User: The target is a DNA-binding response regulator of the OmpR family from Aurantimonadaceae, possibly a single domain: MVNGKGLAGKKVLVVEDEFLVALDLETELEEYGADVTCVSTLSQAKGIAERGGFDAAVLDLNLHGEPSYPVADLLRDRSVPFLFHTGQGEKSDLMRRYPGVVVCNKPCDGQRLAANLRDVIERN
The starting nanobody, numbered sequentially along its chain, is: QVQLVESGGGLVQPGGSLRLSCAASGSFFTPEIMGWYRQAPGEQRESVASMLIDGSTDYADSVKGRFTISRDNAKNTVALQMNSLKPEDTAVYYCHAYLWREERYSLYWGQGTQVTVSS

Here is the predicted structure of the unmutated complex.
Amino acid sequence: MVNGKGLAGKKVLVVEDEFLVALDLETELEEYGADVTCVSTLSQAKGIAERGGFDAAVLDLNLHGEPSYPVADLLRDRSVPFLFHTGQGEKSDLMRRYPGVVVCNKPCDGQRLAANLRDVIERN
Amino acid sequence: QVQLVESGGGLVQPGGSLRLSCAASGSFFTPEIMGWYRQAPGEQRESVASMLIDGSTDYADSVKGRFTISRDNAKNTVALQMNSLKPEDTAVYYCHAYLWREERYSLYWGQGTQVTVSS
Repeated sequence: MVNGKGLAGKKVLVVEDEFLVALDLETELEEYGADVTCVSTLSQAKGIAERGGFDAAVLDLNLHGEPSYPVADLLRDRSVPFLFHTGQGEKSDLMRRYPGVVVCNKPCDGQRLAANLRDVIERN
Repeated sequence: QVQLVESGGGLVQPGGSLRLSCAASGSFFTPEIMGWYRQAPGEQRESVASMLIDGSTDYADSVKGRFTISRDNAKNTVALQMNSLKPEDTAVYYCHAYLWREERYSLYWGQGTQVTVSS
């Protein structure tokens, strides 16, 4: 069982193009103590991630019809752990491209998402 | 205290133009990102256009070629030139900004300005 503040003090980037999904993710992760920044486009995500300061990221794969690989690559190059929060049928391709990456298939509840984020932060 | 103040909304006929403007008052810092979201009745809020501090831009597919975003970083203002407006562009348009302060990003929203495209 994950304690109720398992992400306390952690700065989490959420990259998600659906506004209500992003709001739900932000709300759920904040319940676990995270400081959440949400962006909805590749350009926003790259700009925000360039400065750094994030402990982890949650990435949707598909951002307005474009894959989020450029953001994932930037995060990997900076050793910022991330997971994908995405639809079914994509996990094997993602794991081939990013060995060992965590994929939380939609729908992914807040407890499972927070636990996965804590795990990727701690393994980094 | 940072406040975003929008202006320039209104009623326009299809094919017309409007220019939205937004100023971020109360900040010493130039926002890392300024931009516009919109929300049509019964829809969720969606990104329309944004511009990073370095001048790079993104646009929703539905507005590419018709809308142009611009910034004045010295004045902390962003504008959206909207040409060839369609009824589908009817929405409340919200200015937003991301500021980096005290080792965190803070997201700010304006109160919104109505754009109505109707015959």
Where does it sit?

Expert: Its CDR loops cover the target's helical stretch from Ser43 to Arg51 and the neighboring strand from Asp35 to Val39, while its framework meets target Phe19, Leu20 and Ser40. All structures and outcomes here are computed predictions rather than measurements. Each candidate is compared with the incumbent, the best design so far.

User: Say whether F28S with S56T raises binding.

Expert: It does in the prediction, making this the incumbent. CDR1 position 28 has no steady target contact either way, and CDR2 Thr56 grazes target Ser43 just as serine does. The contacts don't explain the gain.

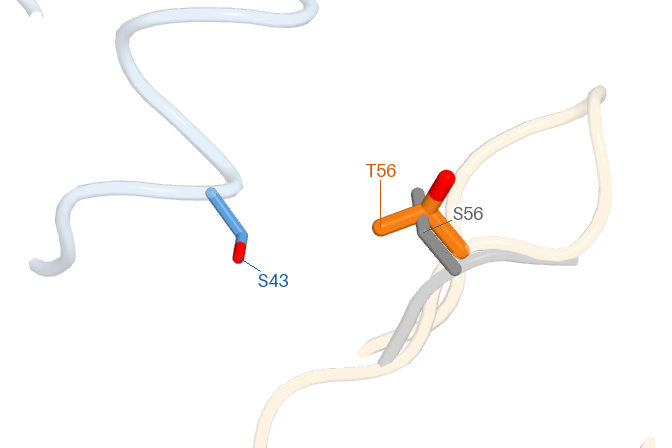
S56T beside target Ser43, with the old side chain gray, the new one orange and target residues blue. In every panel, a dashed line is a polar contact in that particular model; a bond that most other predictions lack is treated as absent in the text.

User: Is the T56R, Y98S variant the better binder?

Expert: No, it is predicted far worse, with no reliable placement. In CDR3, Tyr98 hydrogen-bonds to the target's Cys38 backbone and rests against Cys38, Val39 and Ile48. Serine may leave that patch uncovered, but Arg56 could also be responsible.

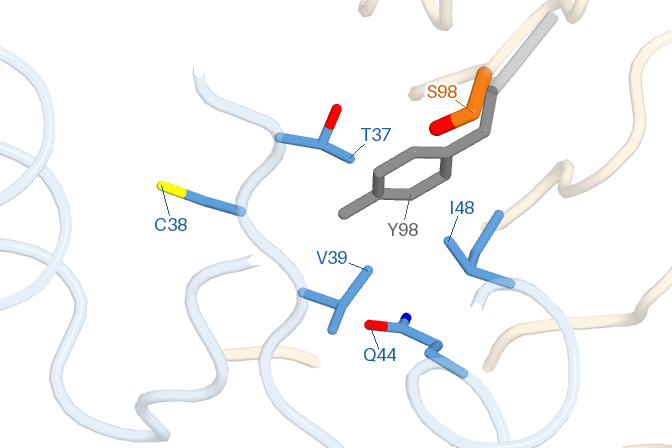
Y98S with target Thr37, Cys38, Val39 and Ile48.

User: Would S50Q with Y98L hurt binding?

Expert: Yes, it's predicted to hurt. CDR2 Ser50 hydrogen-bonds to target Gln44, which the longer glutamine only brushes. Leu98 lies against target Thr37 and Ile48 but loses the bond to Cys38. This candidate alone can't separate the two effects.

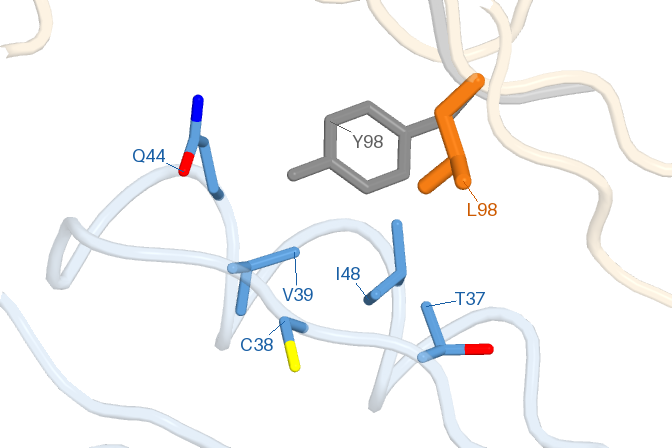
Y98L with target Thr37, Cys38, Val39 and Ile48.

User: What would you anticipate from Y98I with Y105R?

Expert: A predicted decline. Ile98 makes only glancing contacts. CDR3 Tyr105 lies against target Thr37, Ile48, Arg51 and Phe54 and hydrogen-bonds to Arg51. Arginine keeps some of that packing and bonds to the Gly52 backbone, but brings positive charge close to Arg51, which is plausibly unfavorable.

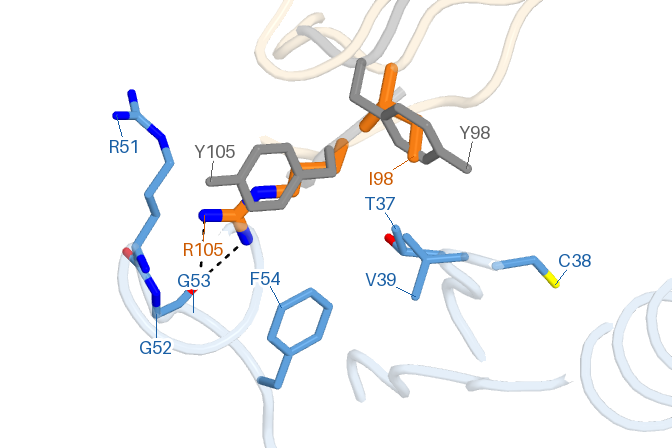
Y105R and Y98I with target Thr37, Val39, Arg51 and Phe54.

User: Summarise the consequence of Y98L alone.

Expert: Enhanced predicted binding, and a new incumbent. Leucine trades tyrosine's contacts with target Cys38 and Val39 for Thr37, keeps Ile48, and apparently fits this largely nonpolar patch without needing a hydrogen bond. That points to S50Q as the liability in the earlier pair.

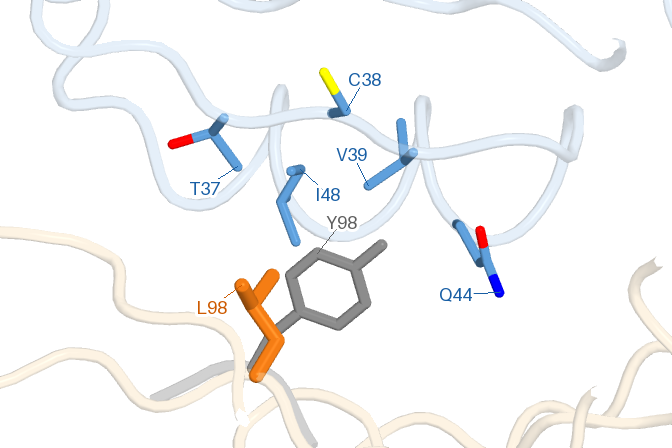
Y98L with target Thr37, Cys38, Val39 and Ile48.

User: Is the E32R variant going to bind worse?

Expert: Yes, far worse in the model. CDR1 Glu32 forms a salt bridge with target Arg51. With the charge reversed, the nanobody adopts a different pose in which Arg32 meets target Phe19. Repulsion from Arg51 is a likely cause.

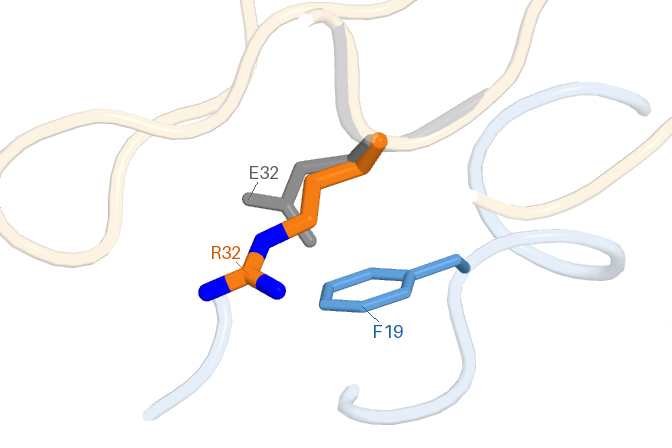
E32R with target Phe19, the old binder laid onto the new pose.

User: Say whether D58S with Y105N raises binding.

Expert: It doesn't; predicted binding falls sharply, and no dependable pose emerges. The pair removes CDR2 Asp58, which hydrogen-bonds to target Thr41 and touches Ser43, along with the ring covering target Ile48 and Phe54. Either loss could matter.

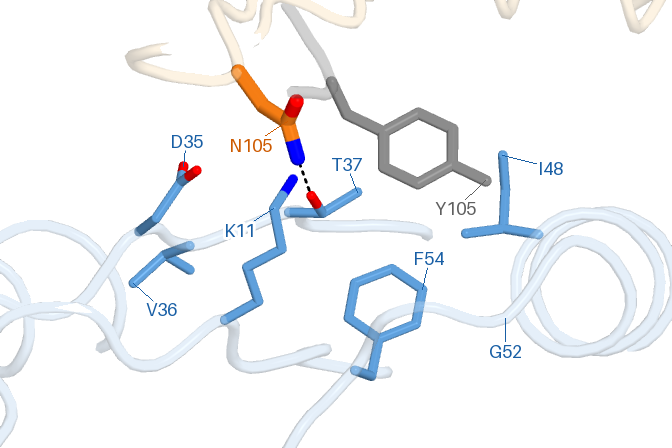
Y105N with target Thr37, Ile48 and Phe54.

User: Is the L98F, R101L variant the better binder?

Expert: No, it is predicted worse. Phe98 adds target Val39 to leucine's contacts, while binder Glu32 loses its packing on Arg51. CDR3 position 101 has no steady target contact before or after, so the cause is unclear.

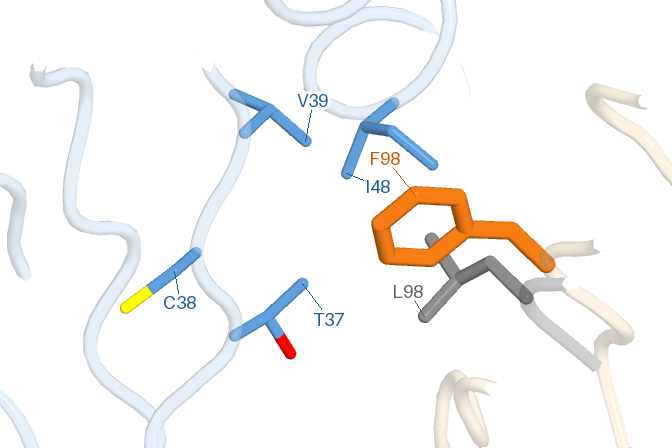
L98F with target Thr37, Val39 and Ile48.

User: Would E103D hurt binding?

Expert: No, the model shows no real effect, so the incumbent stays. CDR3 Glu103 only skims target Lys11, whereas aspartate forms a salt bridge with it. Perhaps that pairing barely repays the cost of shedding water.

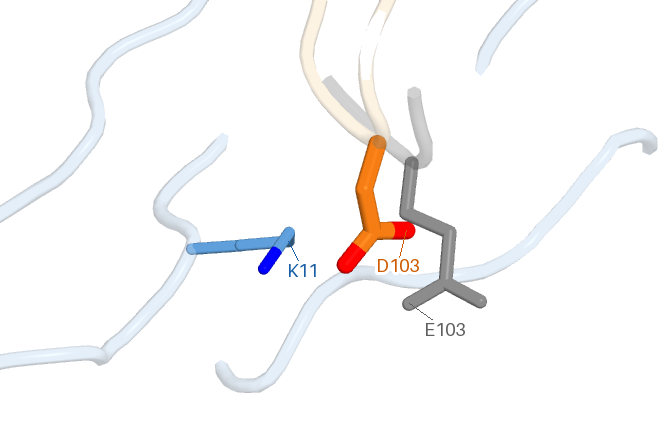
E103D with target Lys11.

User: If you tried Y105T, what would you anticipate?

Expert: A steep predicted decline. Threonine hydrogen-bonds to target Thr37 but no longer reaches Ile48 or Phe54. This lone substitution suggests that covering those hydrophobic residues is worth more than a new polar contact.

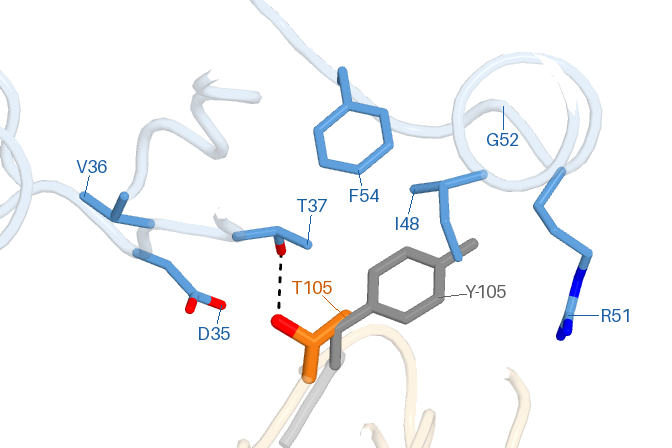
Y105T with target Thr37, Ile48 and Phe54.

User: Summarise the consequence of D58L.

Expert: Greatly reduced predicted binding. The pose changes, and Leu58 holds no steady target contact. Its nonpolar side chain cannot replace aspartate's hydrogen bond to target Thr41, which probably helps set the nanobody's orientation.

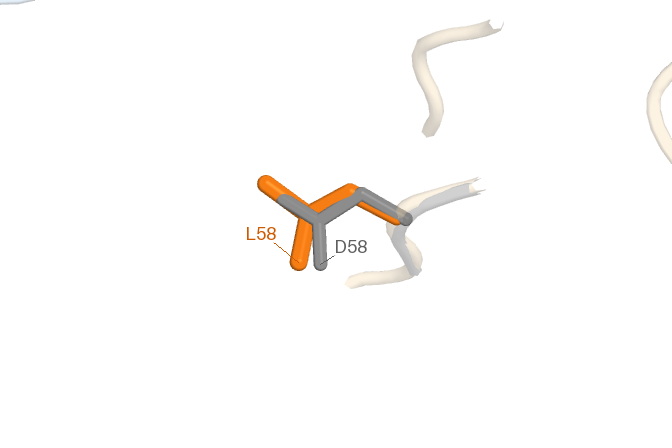
D58L, the old binder laid onto the new pose, with no target residue close enough to draw.

User: Is the T56N, Y105G variant going to bind worse?

Expert: Yes, it is predicted worse. Asn56 loses a faint contact with target Ser43. Gly105 bonds to target Thr37 through its backbone but leaves Ile48 and Phe54. Binder Trp100 now reaches Phe54 and Glu32 reaches Ile48, perhaps partly compensating.

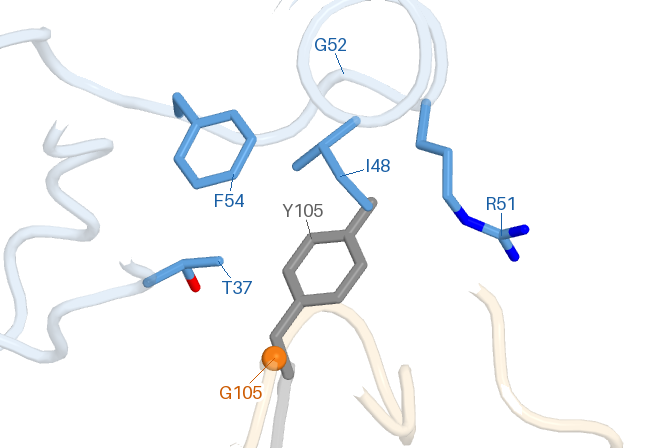
Y105G with target Thr37, Ile48 and Phe54.

User: Say whether E32I with L52G raises binding.

Expert: It doesn't; the prediction is far worse, with no trustworthy placement. Isoleucine cannot form the salt bridge to target Arg51, and glycine removes the CDR2 side chain resting on target Gln44. Their shares of the loss are unknown.

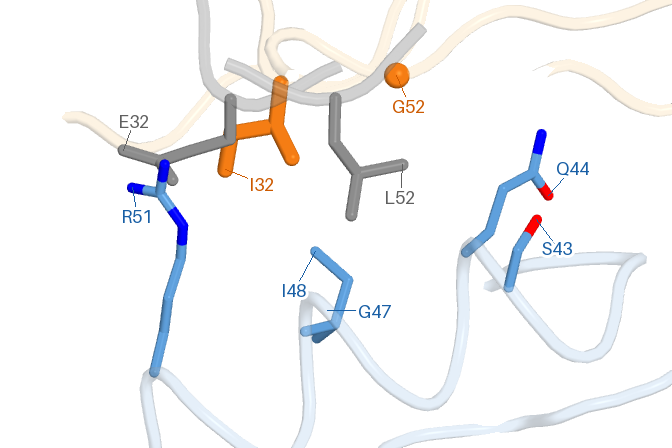
E32I and L52G with target Gln44, Ile48 and Arg51.

User: Is the R104Y variant the better binder?

Expert: No, it is predicted worse. CDR3 Arg104 forms a salt bridge with target Asp35, while tyrosine merely leans on it, and binder Trp100 loses contact with Arg51. The acidic Asp35 seems to prefer a positive partner.

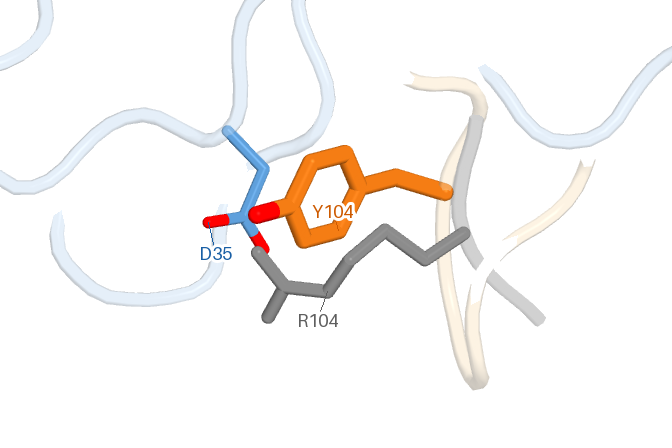
R104Y with target Asp35.

User: Would L52V with L98F hurt binding?

Expert: No, predicted binding is comparable, and the incumbent stays. Val52 gives up target Gln44 and just grazes Ser43 and Gly47, while Phe98 swaps Ile48 for Val39. Binder Glu32 loses its salt bridge, but new contacts, including binder Trp100 against target Gly52, may offset that.

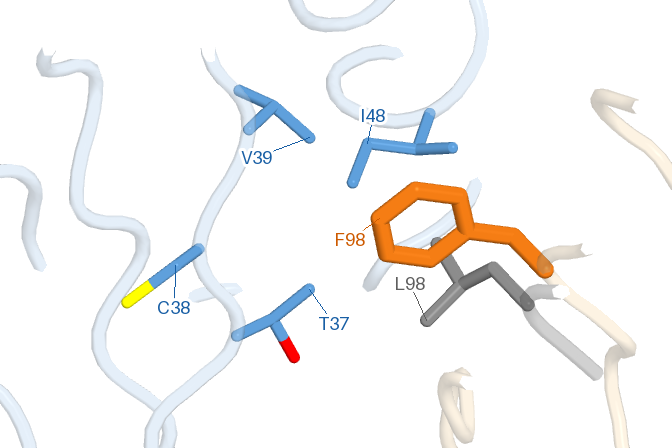
L98F with target Thr37, Val39 and Ile48.

User: What would you anticipate from S106R with L107Q?

Expert: A predicted improvement, so this becomes the incumbent. Neither original CDR3 residue touches the target steadily. Arg106 still doesn't, and Gln107 only brushes target Cys38. The contacts offer little explanation, and neither substitution can be credited alone.

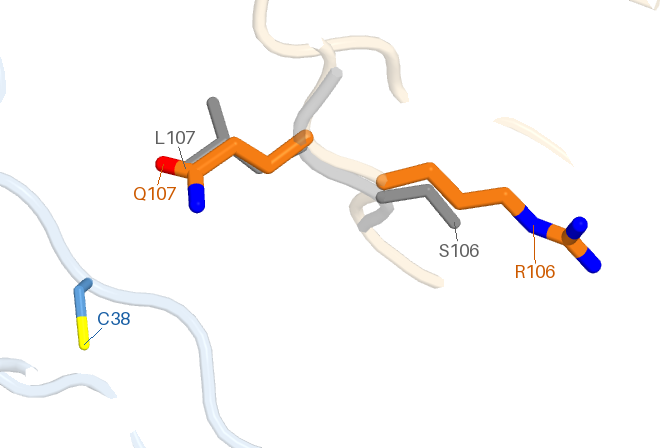
L107Q and S106R with target Cys38.

User: Summarise the consequence of E32Y.

Expert: Essentially unaltered predicted binding, so the incumbent stays. Tyrosine gives up the salt bridge but lies against target Gly47, Ile48 and Arg51 and hydrogen-bonds to the Gly47 backbone. Those contacts apparently stand in for the charge pairing.

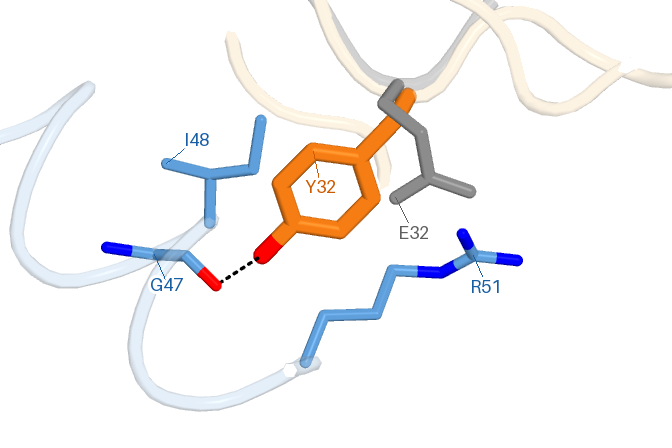
E32Y with target Gly47, Ile48 and Arg51.

User: Which design comes out best overall?

Expert: The one carrying F28S, S56T, Y98L, S106R and L107Q, predicted to bind far better than the start, with a confidently modelled interface: QVQLVESGGGLVQPGGSLRLSCAASGSSFTPEIMGWYRQAPGEQRESVASMLIDGTTDYADSVKGRFTISRDNAKNTVALQMNSLKPEDTAVYYCHALLWREERYRQYWGQGTQVTVSS

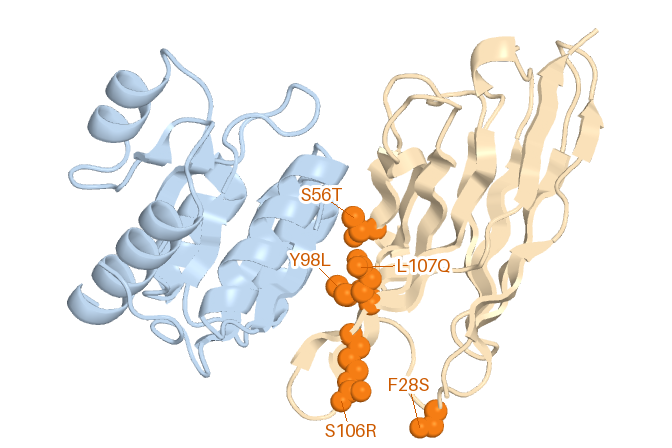
The final complex, with the target pale blue, the binder pale orange and the changed side chains as orange spheres.

User: What does this target want from a binder?

Expert: The predictions favor hydrophobic cover around target Thr37, Ile48 and Phe54, supplied by binder Leu98 and the large ring of Tyr105. Around that, they favor matched polar partners: binder Asp58 for target Thr41, a small Ser50 for Gln44, Arg104 for Asp35, and glutamate or tyrosine at position 32 for Arg51. The framework's contacts with target Phe19, Leu20 and Ser40 appear in both starting and final designs, but are never tested by substitution.

The predictions disfavor positive charge facing target Arg51, a small residue at binder position 105, leucine at 58 and loss of the charge at 104. An added hydrogen bond or salt bridge does not by itself mean better predicted binding.